User: What is the target, and where does the binder sit?

Expert: It is a DUF6922 domain-containing protein from the Parcubacteria group. The site is mostly helical, with hydrophobic side chains flanked by charged ones. All structures and outcomes here are predictions from modeled complexes, not measurements.

User: The target sequence is: MKQTREGASKKQLPEMFRPFLWWAKWEDIDIKEDKEDIIVSAINEGTLDHWRWLINTYGKETIRKVLEKRLATEFHPESRSLAKLIFSISNFQHARKGVH

The starting 93-residue minibinder is: NELEQALKSMLSQLRKQGSPEYEELAKIVEGILKQLKKKPDEKAIKELRSMRKELEELKSKTDDELFKDVAQVAINLVNEIEAIFKEIIKKQQ

Predicted complex (target, then binder):
């Protein structure tokens, strides 16, 4: 299908992201400047529909690089494990030693 | 362990989707998780192979690239579990 009826390439964050970004001022969110926060929030709180949008928008490599800089504790265990496999993340970062 | 964590993570995410397609995949992943918790035997190997076949079929029916990625991750996990089970069974002989 080649027809693009709704302008699917608009550079605005889809409304499906709003429920877990409700603490942010929605009209101020910028897809490019807030990239890392959008990625982290969507991996953590979103569905696979959100993850698909991220892949289509930023690409898997960009997502991997963003997530590899983040602490493992920033993510729910269930989101972290799957994200690691989908985005080919070797390891998340650990605070100091990550262990005691 | 890492295999159990990965399966639980996948199951949780799949069930958040609320669509029949993802629920079908979730049921297979749940089956894999249950097999991982049982004693390894030849019946378990046969069941793992059956679940892998189901995953391949689901993967082939969709145009959803992310769905394919998730299904492939599940296939890879089945392969790892099967290999582990084969080693355990071999040591018991």
């Amino acid at each position: 299908m080649k027809q693009t009826r709704e302008g699917a390439s608009k550079k605005q964050l889809p409304e499906m992201f709003r429920p877990f970004l409700w603490w942010a001022k929605w009209e101020d969110i910028d897809i490019k400047e807030d990239k890392e926060d959008i990625i982290v929030s969507a991996i953590n709180e979103g569905t696979l529909d959100h993850w698909r949008w991220l892949i289509n928008t930023y690409g898997k490599e960009t997502i991997r690089k963003v997530l590899e800089k983040r602490l493992a504790t920033e993510f729910h265990p269930e989101s972290r494990s799957l994200a690691k496999l989908i985005f080919s993340i070797s390891n998340f970062q650990h605070a100091r030693k990550g262990v005691h | 362990n890492e295999l159990e964590q990965a399966l639980k993570s996948m199951l949780s995410q799949l069930r958040k989707q609320g669509s029949p397609e993802y629920e079908e995949l979730a049921k297979i992943v749940e089956g894999i998780l249950k097999q991982l918790k049982k004693k390894p035997d030849e019946k378990a190997i046969k069941e793992l192979r059956s679940m892998r076949k189901e995953l391949e079929e689901l993967k082939s029916k969709t145009d959803d690239e992310l769905f394919k990625d998730v299904a492939q991750v599940a296939i890879n996990l089945v392969n790892e579990i099967e290999a582990i089970f084969k080693e355990i069974i071999k040591k018991q002989q």

What happens with glutamine in place of the binder's Asp69 and tyrosine in place of Val73?

Expert: That variant gives a large predicted loss. Asp69 forms a salt bridge with target Lys60, and Val73 rests against target Leu85. Glutamine gives up the charge and tyrosine may crowd the contact, but the variant has no reliable placement to confirm either.

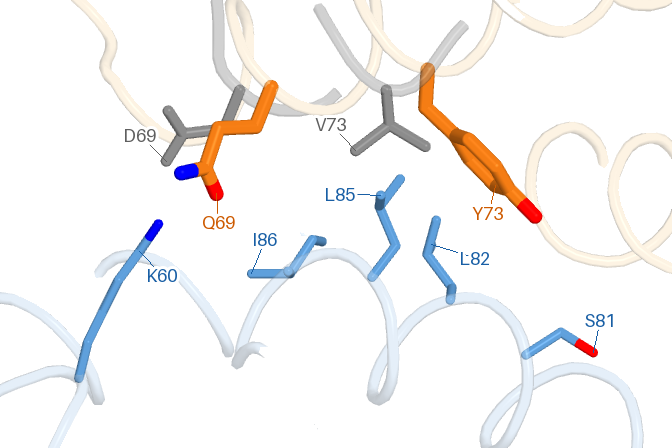
Gln69 and Tyr73 near target Lys60 and Leu85, with old side chains gray, new ones orange and target residues blue. Only one of the repeated predictions is pictured each time, with dashes for its possible hydrogen bonds; the discussion ignores those that don't recur across predictions.

User: What about tryptophan in place of both Ser9 and Asp64?

Expert: The pair is predicted to be strongly deleterious. Ser9 hydrogen-bonds to the target backbone at Glu78 and Leu82, while Asp64 pairs with target Arg52. With the new complex uncertain, neither change can be singled out.

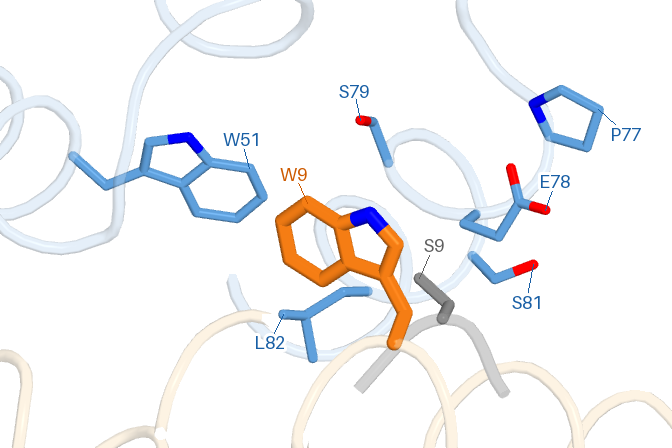
Tryptophan at position 9, near target Glu78, Ser79 and Leu82.

User: Tryptophan in place of Met10, with methionine in place of Leu14?

Expert: A large loss is predicted. Met10 lies against target Leu82, and Leu14 grazes target Leu48. A rigid ring may not fit where flexible methionine does, though no dependable binding mode emerges.

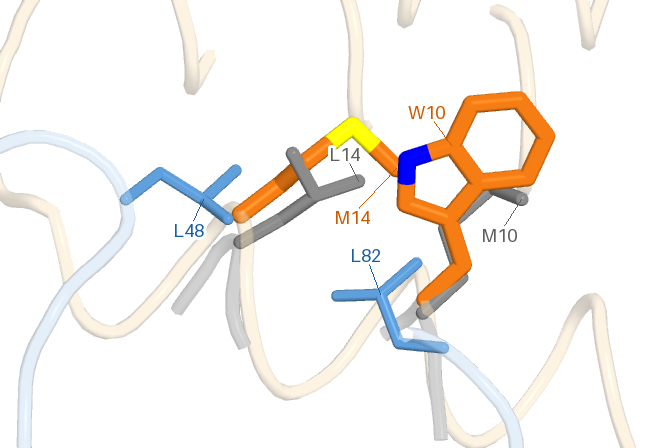
Trp10 and Met14 with target Leu48 and Leu82.

User: Aspartate in place of Ser9 and proline in place of Leu66?

Expert: This brings a large predicted loss, with no trustworthy pose. Aspartate would put negative charge beside target Glu78. Proline could distort the binder's fourth helix, where Leu66 contacts target Leu48, Trp51 and Arg52.

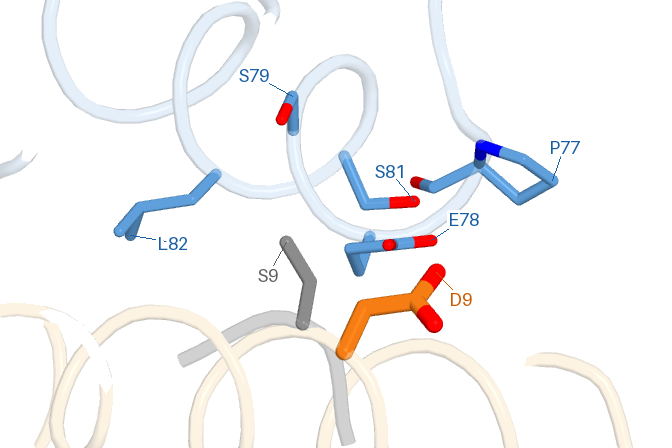
Asp9 near target Glu78 and Leu82, overlaid on the earlier design's pose.

User: How about arginine in place of Gln17 and leucine in place of Val73?

Expert: Together they are predicted to be highly deleterious. Gln17 touches target Thr47 and Leu48 and hydrogen-bonds to the latter's backbone. Longer side chains might disturb this bond or Val73's fit against target Leu85, but the new arrangement is unresolved.

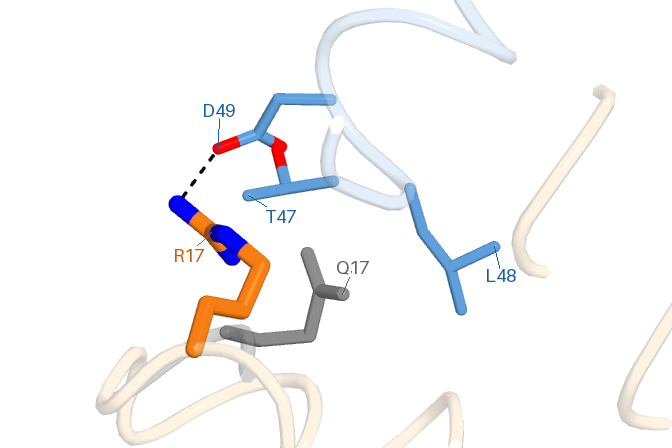
Arg17 beside target Thr47, Leu48 and Asp49.

User: Aspartate in place of Lys16, plus phenylalanine in place of Tyr22?

Expert: The result is a predicted loss, less severe than the earlier ones, and an uncertain pose. Phenylalanine lacks the hydroxyl that Tyr22 uses to bond with target Arg52. Lys16 only skims the target around Glu45, which aspartate might repel.

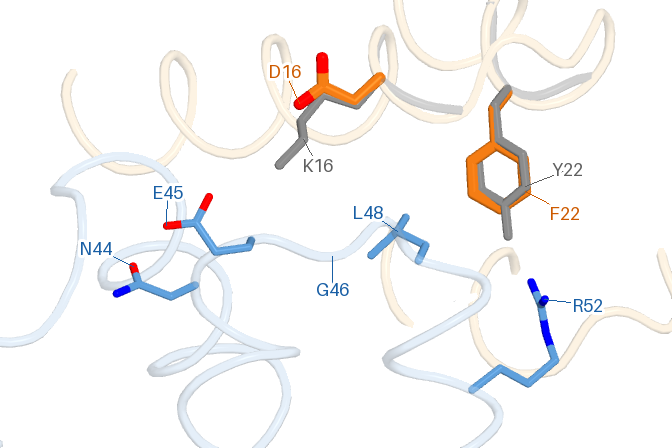
Phe22 and Asp16 near target Glu45, Leu48 and Arg52, overlaid on the earlier design's pose.

User: Asparagine in place of Gln17 and glutamine in place of Val70?

Expert: That yields a large predicted loss and no settled complex. Asparagine may fall short of the target backbone that Gln17 reaches. Val70 lightly brushes target Leu48 and Ile86, nonpolar neighbors that probably suit an amide poorly.

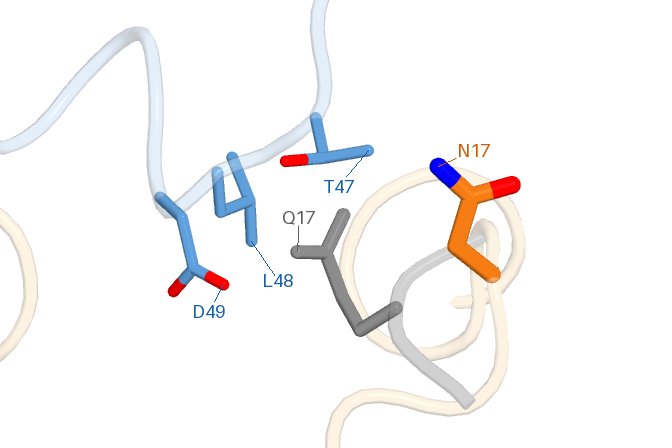
Asn17 beside target Thr47 and Leu48.

User: And tyrosine in place of both Ser9 and Asp64?

Expert: This is predicted to be neutral, so the starting design remains the current lead. Tyr9 trades serine's backbone bonds for packing against target Glu78, Ser79 and Leu82 and a hydrogen bond to Ser79. Tyr64 leans on target Arg52, replacing the salt bridge. The binder's Ser12 and Gln13 lose contacts while Leu14, Gln17 and Tyr22 gain some, so the effects may cancel.

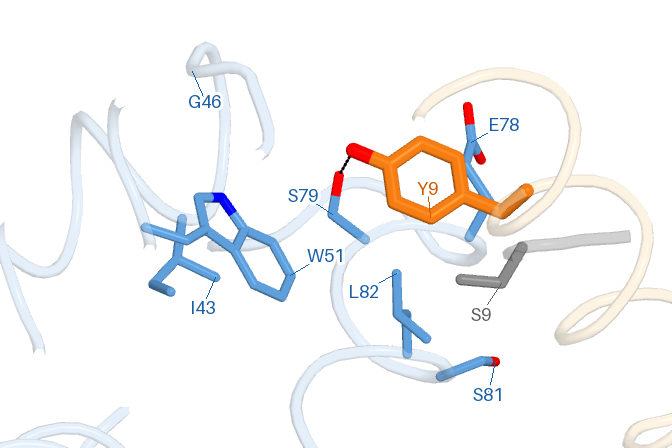
Tyr9 among target Glu78, Ser79 and Leu82.

User: Asparagine in place of Ala6, with arginine in place of Val73?

Expert: The prediction is a large loss, without a credible pose. Ala6 sits at the edge of target Ser81 and Leu85, and Val73 meets that same leucine. Polar groups around this hydrophobic residue may be costly.

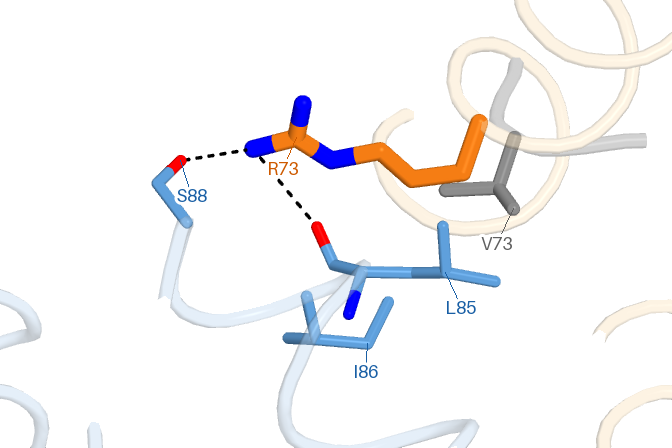
Arg73 near target Leu85 and Ile86.

User: Asparagine in place of Gln5 and leucine in place of Ser9?

Expert: This variant gives a predicted gain and becomes the current lead, carrying both changes forward. Leu9 drops serine's hydrogen bonds but nestles against target Glu78, Ser79 and Leu82, suggesting that nonpolar packing serves well here. Asn5 meets target Glu78, whereas Gln5 hardly reaches Ser81. The binder's Gln13 also shifts toward target Thr47 and Leu48. The two changes' contributions cannot be separated.

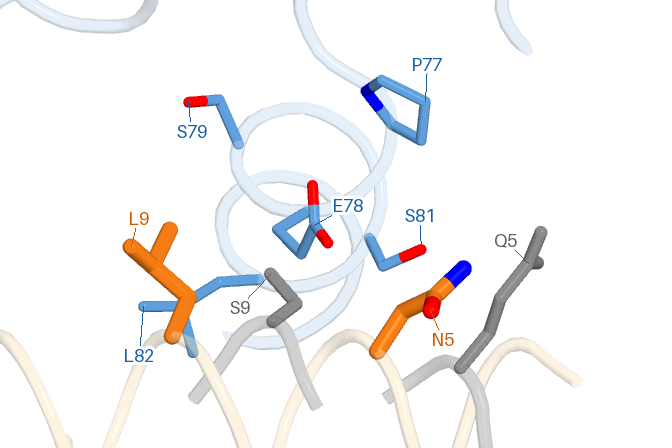
Leu9 and Asn5 with target Glu78, Ser79, Ser81 and Leu82.

User: On that lead, what about valine in place of Leu14 and aspartate in place of Leu66?

Expert: They produce a large predicted loss and no reliable placement. Leu66 covers target Leu48 and Arg52. Aspartate might attract the arginine but would put charge against the leucine. Leu14 has little target contact, so shortening it could matter more to the binder's own fold.

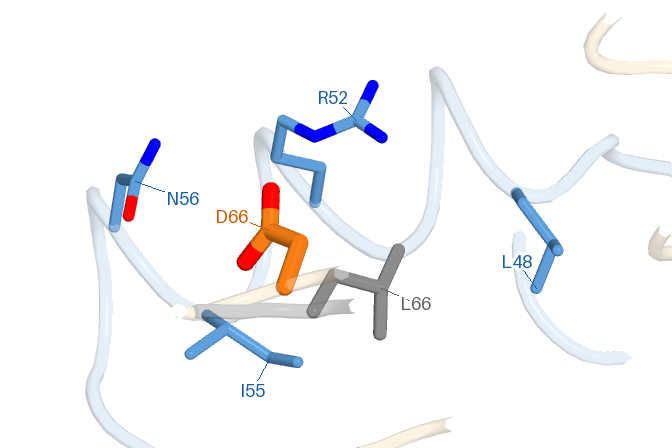
Asp66 near target Leu48 and Arg52, overlaid on the earlier design's pose.

User: Histidine in place of Leu9 and glycine in place of Val70?

Expert: These are predicted to be strongly deleterious, leaving the pose in doubt. Histidine is more polar than Leu9 and may suit target Leu82 less well. Glycine removes the side chain near target Ile86 and could loosen the helix.

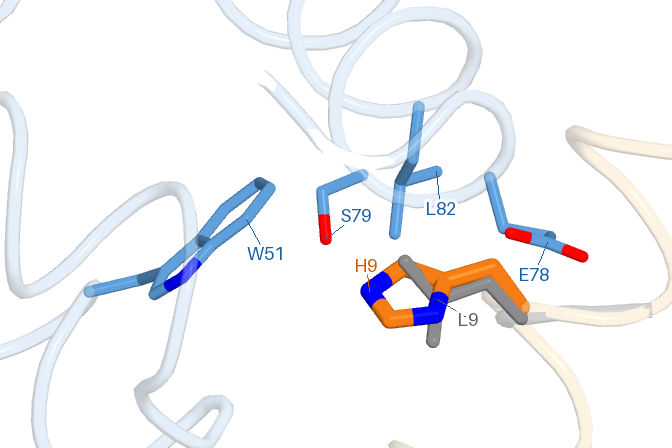
His9 near target Glu78, Ser79 and Leu82.

User: Glutamine in place of Glu2, with methionine in place of Ala6?

Expert: The predicted effect is neutral, and neither is kept. Gln2 loses the salt bridge to target Lys84, while Met6 extends alanine's contact with target Ser81 to Leu82 and Leu85. Added packing may offset the lost charge pair and a few contacts lost elsewhere.

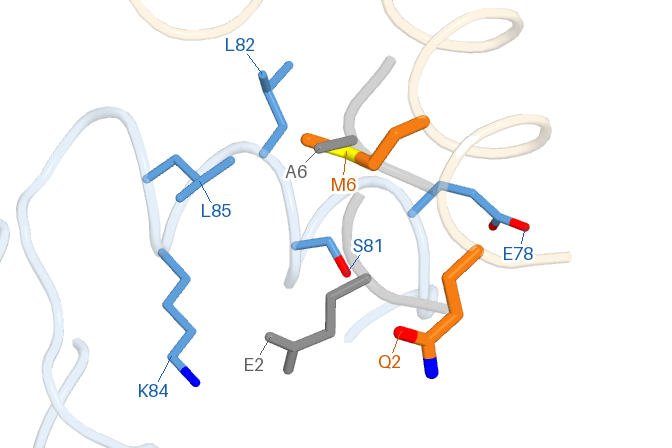
Met6 and Gln2 with target Ser81, Leu82, Lys84 and Leu85.

User: Arginine in place of Ser12 and leucine in place of Val70?

Expert: A large predicted gain makes this the current lead, with both changes retained. Ser12 has no stable target contact in the previous lead, but Arg12 forms a salt bridge with target Glu78. Leu70 spans target Leu48 and Ile86, where valine only grazes Ile86. The binder's Gln17 and Tyr22 also settle against Leu48, though Gln13 loses its backbone bond there. Charge pairing and fuller hydrophobic packing plausibly both help.

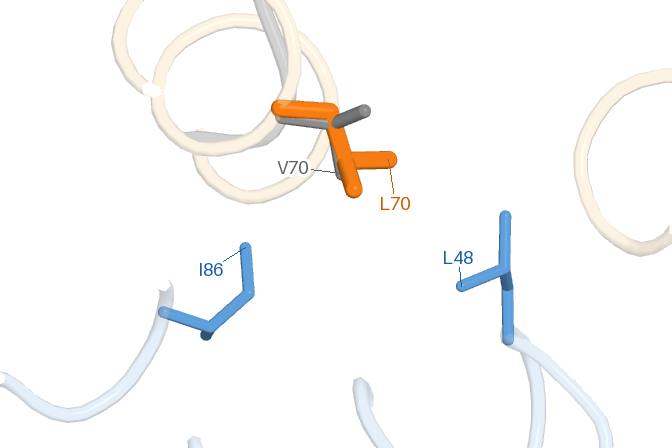
Leu70 with target Leu48 and Ile86.

User: Serine in place of Asn1 and glutamine in place of Lys37?

Expert: The pair is predicted to be neutral, and the lead stands. Neither position holds a lasting target contact before or after, which probably explains it.

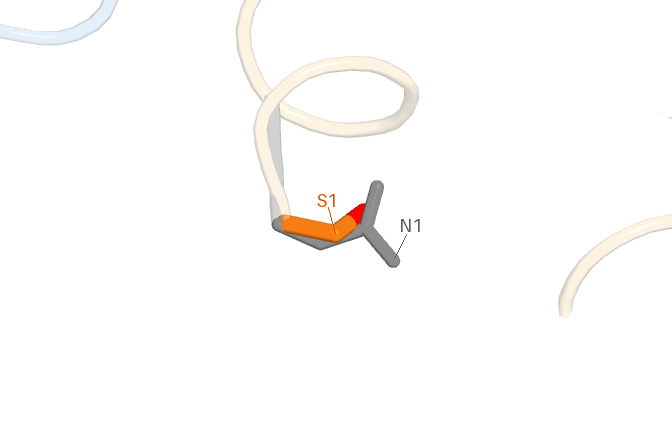
Serine at position 1, with no target residue close enough to draw.

User: Methionine in place of Leu70 and tryptophan in place of Val73?

Expert: Here there is a large predicted loss, with no convincing complex. Leu70 and Val73 together cover target Leu48, Leu85 and Ile86. Tryptophan may overfill that space, or methionine may match it less closely.

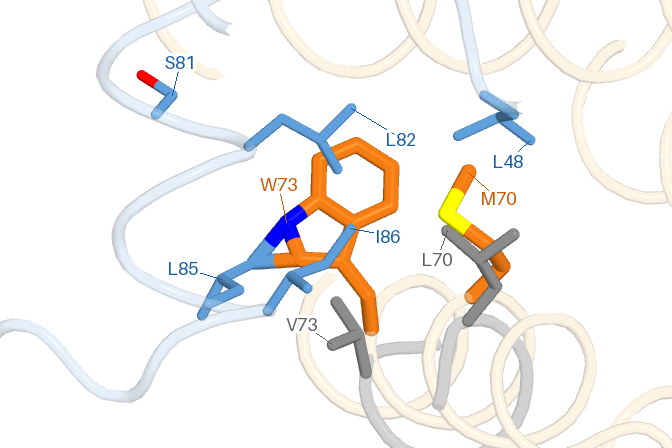
Met70 and Trp73 near target Leu48, Leu85 and Ile86.

User: Tyrosine in place of both Leu14 and Leu66?

Expert: This is predicted to be highly deleterious. Both rings contact target Leu48. Tyr66 also hydrogen-bonds to its backbone, keeps leucine's contact with target Arg52 and reaches Ile55. However, the binder's Gln17, Tyr22 and Leu70 all lose their packing against Leu48, suggesting that the rings displace a better arrangement.

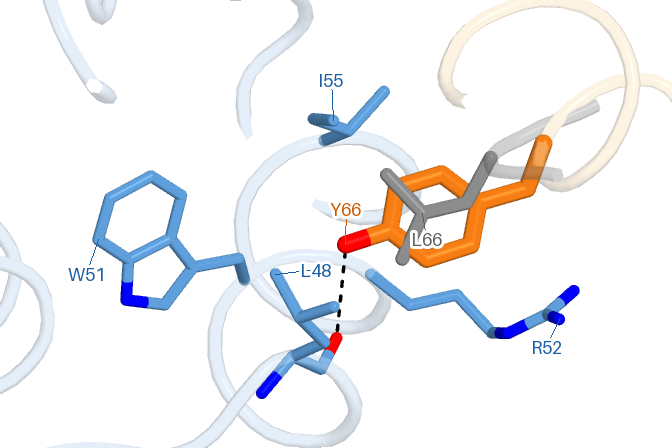
Tyr66 among target Leu48, Arg52 and Ile55.

User: Which design is best overall?

Expert: The one carrying Asn5, Leu9, Arg12 and Leu70, a large predicted gain over the start with a confidently modeled interface.

Its sequence is: NELENALKLMLRQLRKQGSPEYEELAKIVEGILKQLKKKPDEKAIKELRSMRKELEELKSKTDDELFKDLAQVAINLVNEIEAIFKEIIKKQQ

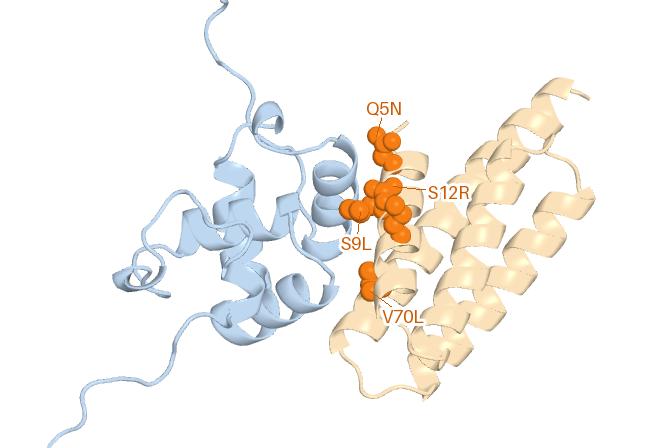
The final complex, with the target pale blue, the binder pale orange and the changed side chains as orange spheres.

User: What does this target want from a binder?

Expert: The predictions favor well-fitted hydrophobic packing with complementary charges around it. The binder's Leu9 and Met10 cover target Leu82. Leu66 and Leu70 meet target Leu48, supported by Gln13, Gln17 and Tyr22, whose hydroxyl bonds to target Arg52. Leu70, Val73 and Leu77 cover target Leu85 and Ile86.

At the rim, the favored design pairs Arg12 with target Glu78, Asp69 with target Lys60, Asp64 with target Arg52 and Glu2 with target Lys84. The last two pairs look replaceable when packing is added.

Because every variant combines two changes, the cautions are inferences. The predictions favor avoiding anything larger than valine at binder position 73, aspartate, histidine or tryptophan at 9, and glycine, glutamine or methionine at 70. They also favor keeping Gln17 and Leu66, and avoiding rings that crowd other side chains away from target Leu48.